An isoleucine on a loop, next to a tyrosine, marks one end of a binding site on the SpoVT-AbrB domain-containing protein from Thalassobacillus. At the other end lies a helical patch rich in glutamates.

Target sequence: MELEKYRSRQLPKHPVIYMPVKWCRVFGINIGEEVDITCDKRNIFIERANPDSIYNKRYVTEKNAINIPKEIKEELGIEPYQLYSLYIDKKNERFIISLGHLEEPVFN

Starting minibinder, 65 residues: SKKYSKEEEREMLAEVKKYAESALERYERKKREAEEKGDKERVEKFEKFKEALMERYLEFLRRRQ

In silico complex, binder last:
Amino acid sequence: MELEKYRSRQLPKHPVIYMPVKWCRVFGINIGEEVDITCDKRNIFIERANPDSIYNKRYVTEKNAINIPKEIKEELGIEPYQLYSLYIDKKNERFIISLGHLEEPVFN
Amino acid sequence: SKKYSKEEEREMLAEVKKYAESALERYERKKREAEEKGDKERVEKFEKFKEALMERYLEFLRRRQ
């Protein structure tokens, strides 16, 4: 109930994550500022940067996108055109990118 | 500028240390898996990821002294 599925897509050949402008505004994520990017087995988490953290950080591009850190691409085995779903995690004020499923994510 | 209590500072240091140790362990595991497959390129990649993370962690510690 706390997660809202926003979209399901294929990553482009050069993988970037496009974030919805509406929810970037709500979460205080701004073009030209950094976000913190972390991952688990199948998910990428994107949230407003904490300057006191040592998480991977990427700047938000002019198109409200971030480049996926190489560490995360290699750890998760991300491939060109990989299917993903983007979820809005309102409670934690972050985006969740679920990888490797049909267009319907399974959090198991 | 931003002030933390001694307890808050100690907790932040512990959390950052735990994160760094966990990430180093995950990268080491991935490096070992790549070694078993003979994938020298991935071995080098994960070694560099470990080095970069350690540098960030050491810099974080220096800023707290």

All structures and effects on binding described here come from computational prediction, and none has been measured in a laboratory.

The binder starts with two helices against the target. Its V16 and Y19 in helix 1, and R56, Y57 and F60 in helix 2, gather around the target's isoleucine, I54, while its Y4 and R64 reach target D52. Binder R26, Y27 and K30 in helix 1, and R42, K45, F46 and F49 in helix 2, face the acidic patch of target E71, E74 and E75. Each variant is made from, and compared with, the best design so far, called the template. Swaps are always in the binder.

The first variant combines Y19->A, K45->R and F49->M, and is a far poorer predicted binder. In the template, Y19 rests on target I54 and Y55, K45 pairs with target E74, and F49 covers target K70, E71 and E74. The variant cannot be placed reliably on the target. Losing two aromatic rings is a plausible cause, but no swap can be singled out.

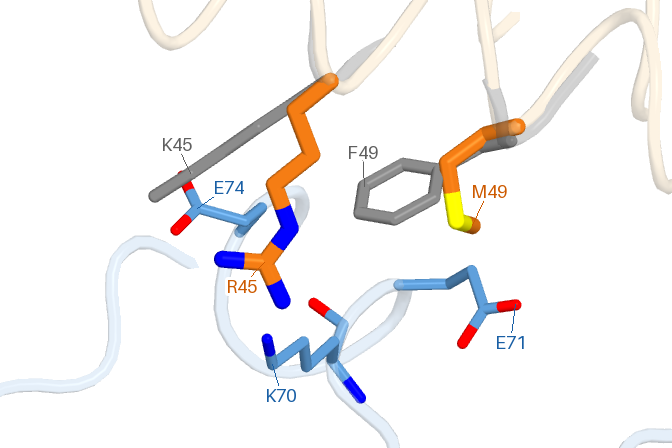
F49->M and K45->R near target K70, E71 and E74, with the variant laid onto the template's pose, old side chains in gray, new ones in orange and target residues in blue. These views use one predicted model apiece and draw its polar contacts as dashes; some don't hold up in repeat predictions, and the text doesn't count them.

With F60->W, predicted affinity rises. Tryptophan keeps the phenylalanine's contact with target I54 and adds a hydrogen bond to the backbone of target D52, against which binder Y4 and M12 now settle. The indole probably suits this loop because it offers both a broad nonpolar face and an NH donor. This variant becomes the template.

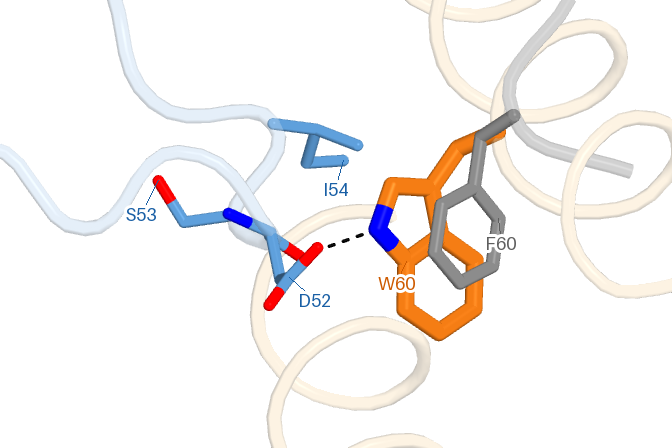
F60->W beside target D52, S53 and I54.

F46->N is predicted to destabilize the complex severely. The phenylalanine lies across target E74 and E75, whereas asparagine only grazes E74, and binder K45 loses its packing and salt bridge there too. Glutamates have nonpolar stems beneath their charges, and the ring appears to cover these while supporting its neighbour.

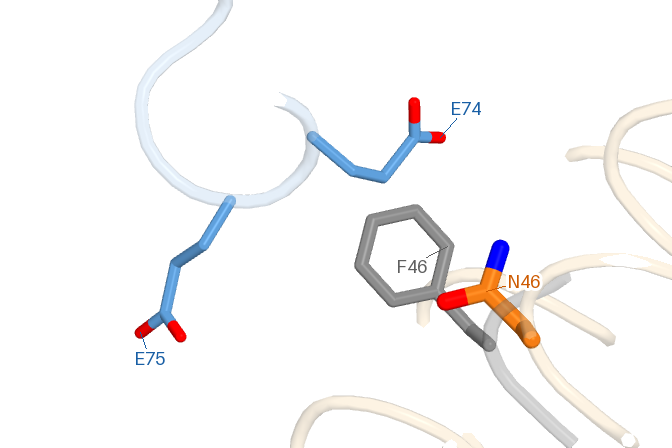
F46->N beside target E74 and E75.

Y27->H gives a poorer predicted binder. The tyrosine only brushes target E71 and E75, while histidine sits against both and hydrogen-bonds to E71. New polar contacts form elsewhere too, but binder Y19 leaves target I54, and binder Y4 and M12 lose their packing on target D52. The local gain may come at the expense of the fit around the loop.

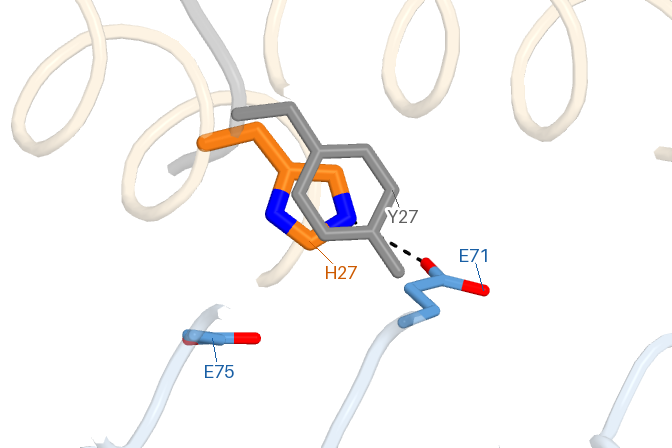
Y27->H with target E71 and E75.

After R42->E, predicted affinity falls sharply. A salt bridge to target E74 gives way to two negative charges close together, and binder Y57 loses contact with target I54. Repulsion at the acidic patch is a likely contributor.

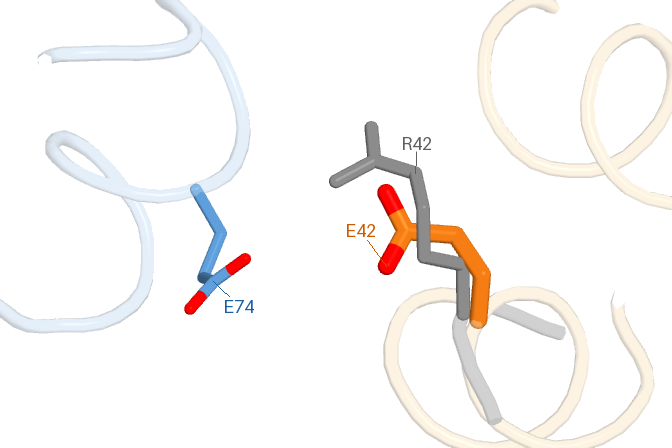
R42->E opposite target E74.

The F49->Y variant is a much poorer predicted binder. The ring still meets target E71 and E74 but no longer K70, while binder R26 and Y27 gain contacts. The added hydroxyl may be hard to accommodate, though these modest changes do not explain the size of the drop.

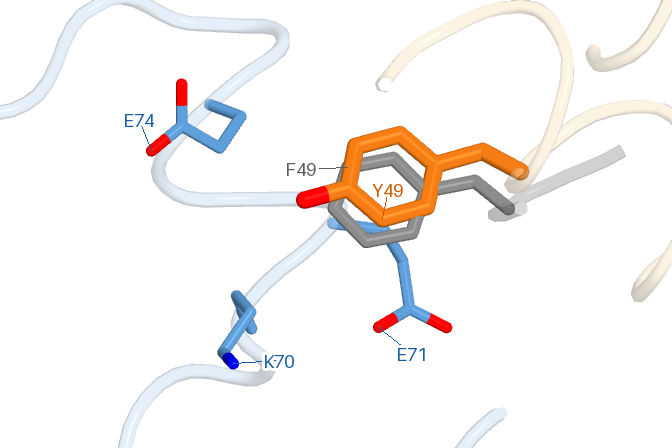
F49->Y among target K70, E71 and E74.

Y19->L is predicted to destabilize the complex greatly. Tyrosine spans target I54 and Y55, and with leucine no dependable binding arrangement emerges. Since leucine is also hydrophobic, the position seems to need something more, perhaps the reach and flat face of a ring.

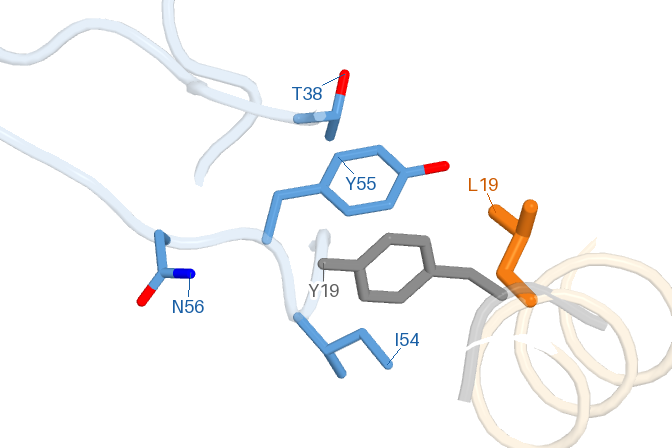
Y19->L near target T38, I54, Y55 and N56.

Predicted affinity falls steeply with R42->A. The salt bridge to target E74 disappears, and alanine makes no lasting contact. This swap adds no negative charge, so simply losing the arginine's length or charge appears costly.

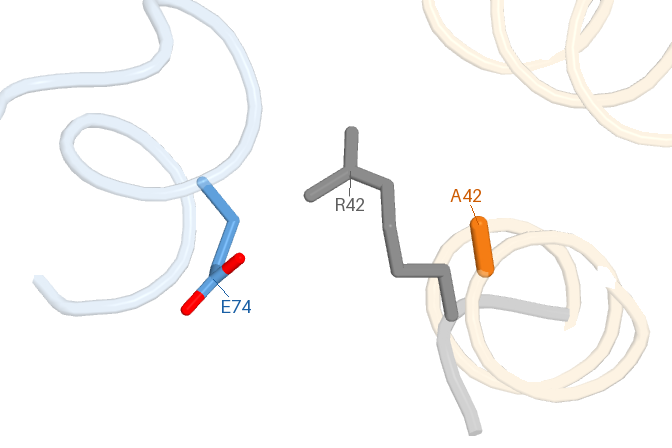
R42->A opposite target E74.

Together, Y4->Q, F49->T and R56->H make a far poorer predicted binder. In the template, Y4 in the binder's opening loop hydrogen-bonds to target D52, F49 lies on the helical patch, and R56 hydrogen-bonds to the backbone of target I54. The variant's placement is uncertain, and with both ends of the interface altered, the cause cannot be assigned.

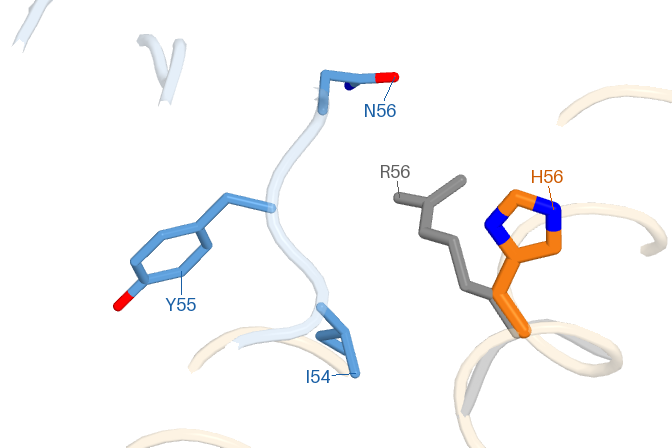
R56->H near target I54, Y55 and N56, with the variant laid onto the template's pose.

With R26->H, predicted affinity falls a long way. Arginine lies along target E75 and forms a salt bridge with it, whereas the variant finds no trustworthy position. Histidine is shorter and mostly neutral, so it probably cannot do the same job.

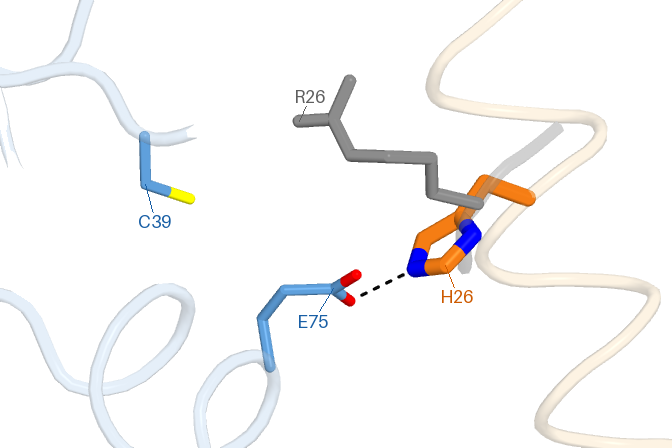
R26->H near target C39 and E75.

The combination of S1->G, V16->A and R56->K is predicted to stabilize the complex greatly. Binder position 1 makes no lasting contact before or after, and alanine touches target I54 as valine did. Lysine keeps the hydrogen bond to the target's I54 backbone, and now also rests against that residue and hydrogen-bonds to target N56. Binder E15 comes against target Y55, and binder W60 against target S53. The loop seems to nestle more closely, although this variant alone cannot divide the credit. All three swaps join W60 in the template.

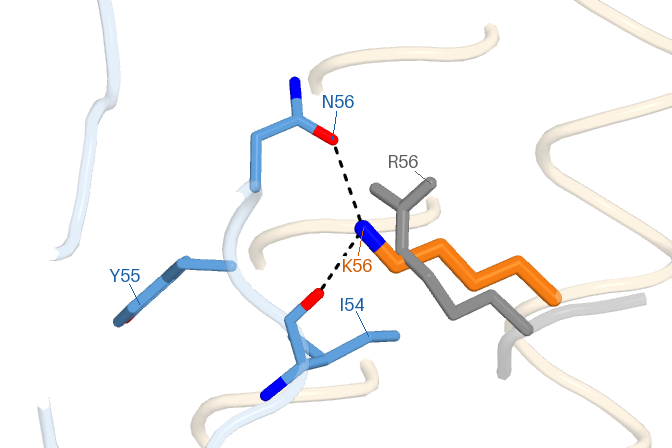
R56->K beside target I54, Y55 and N56.

A variant with A16->L, W60->S and R64->H is a much poorer predicted binder. Leucine meets target S53 and Y55 instead of I54. Serine only skims target D52 and I54, without the tryptophan's hydrogen bond, and histidine loses the arginine's faint contact with target D52. Binder E15 also loses its packing on target Y55, and binder K56 its bond to target N56. Extra bulk on one side and a gap on the other may unseat the loop.

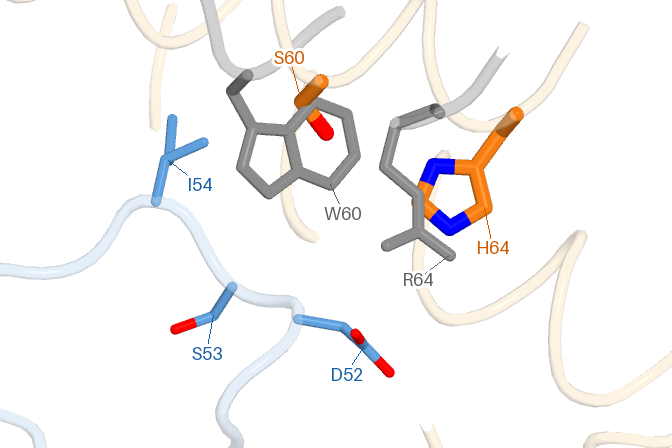
W60->S and R64->H near target D52, S53 and I54.

K30->Y, R42->D and K45->T together send predicted affinity sharply down. The template's K30 leans on target E75, and its R42 and K45 form salt bridges to target E74. The variant has no reliable placement. Removing three positive charges and adding a negative one probably suits the acidic patch badly.

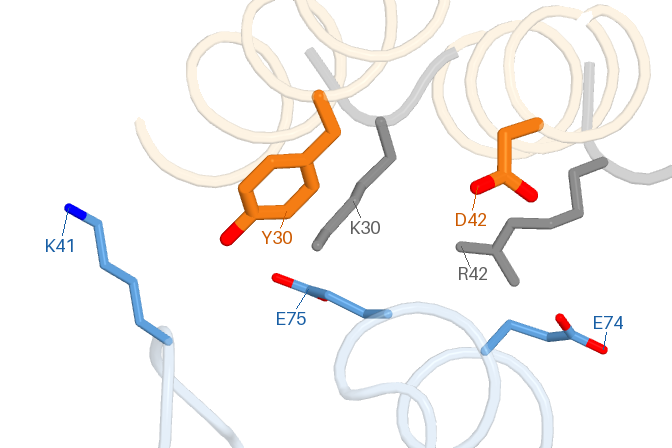
K30->Y and R42->D near target K41, E74 and E75.

Y19->I, R26->N and K56->W are jointly predicted to destabilize the complex severely. They replace the ring on target I54 and Y55, the charged partner of target E75, and the lysine bonded to the target's loop. The resulting model is too uncertain to read contacts from. Earlier single swaps at binder positions 19 and 26 suggest that either could contribute.

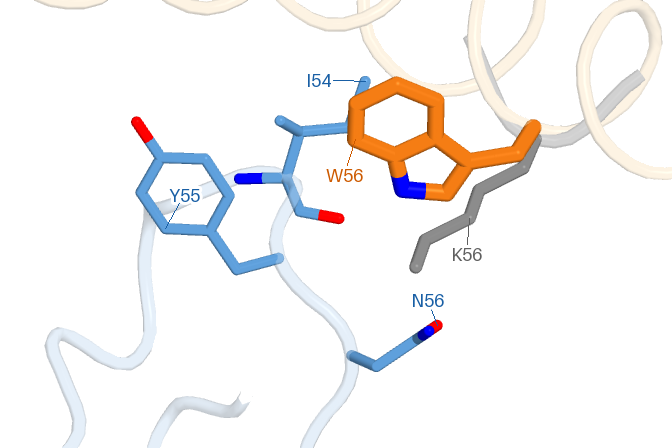
K56->W near target I54, Y55 and N56, with the variant laid onto the template's pose.

Combining R42->N, F46->N and K56->L yields a far poorer predicted binder. The old side chains hold target E74, E75 and the loop, and the new ones cannot be located with confidence. F46->N was already damaging alone, and a leucine side chain cannot donate the lysine's hydrogen bonds, so several losses may add up.

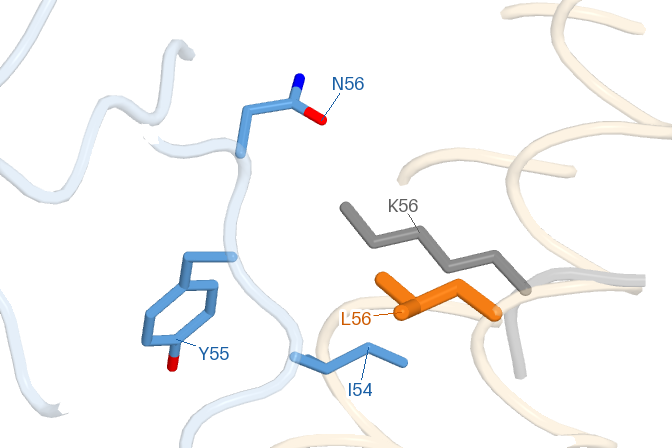
K56->L near target I54, Y55 and N56, with the variant laid onto the template's pose.

R42->M leaves predicted affinity about unchanged, and the template keeps its arginine. The salt bridge to target E74 dwindles to a glancing contact, so it appears dispensable here. A long side chain without negative charge may be enough, which would fit the losses with alanine and glutamate. Those swaps were made in an earlier template, however, and the present one may be more tolerant.

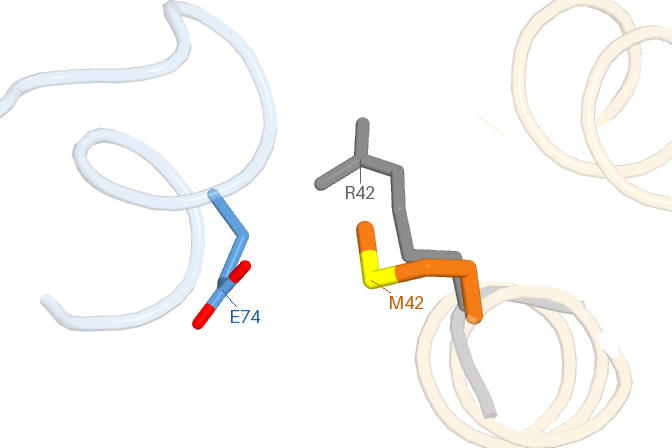
R42->M opposite target E74.

With A16->V, predicted affinity falls. Valine still touches target I54, but binder E15 loses its packing on target Y55, binder K56 its bond to target N56, and binder W60 its contact with target S53. This reversal isolates alanine as a contributor to the earlier gain, probably because its small size lets neighbours approach the loop.

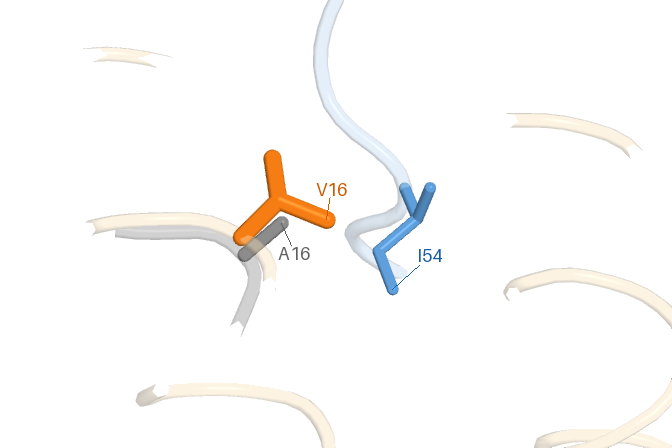
A16->V beside target I54.

The best design carries S1->G, V16->A, R56->K and F60->W, and is a far better predicted binder than the start, with a confidently modelled interface.

Final sequence: GKKYSKEEEREMLAEAKKYAESALERYERKKREAEEKGDKERVEKFEKFKEALMEKYLEWLRRRQ

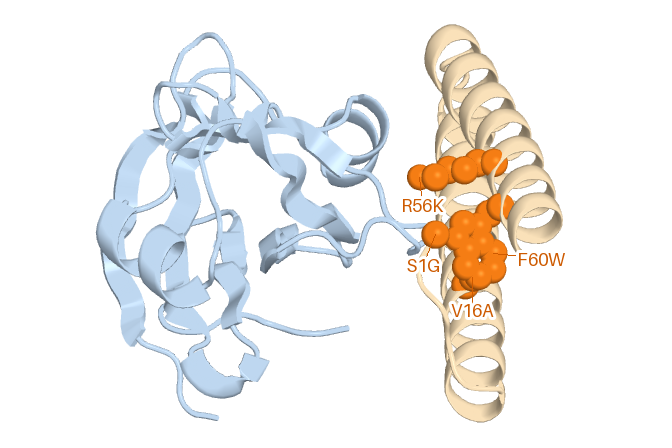
The whole final complex, with the target in pale blue, the binder in pale orange and the side chains that differ from the start as orange spheres.

Against this target, the predictions favor a close enclosure of the loop bearing I54. On the binder, that means a small alanine at 16, tyrosine at 19, and tryptophan at 60 to pack and to hydrogen-bond with the target's backbone. Binder K56 and Y57 complete the enclosure, though neither was tested alone. At the acidic patch, the predictions favor binder phenylalanines at 46 and 49, arginine at 26, and a long side chain such as arginine or methionine at 42, with Y27, K30 and K45 retained. They disfavor extra bulk at 16, a nonaromatic residue at 19, histidine at 26 or 27, a tiny or acidic residue at 42, and more polar replacements for the two phenylalanines, even a single added hydroxyl at 49.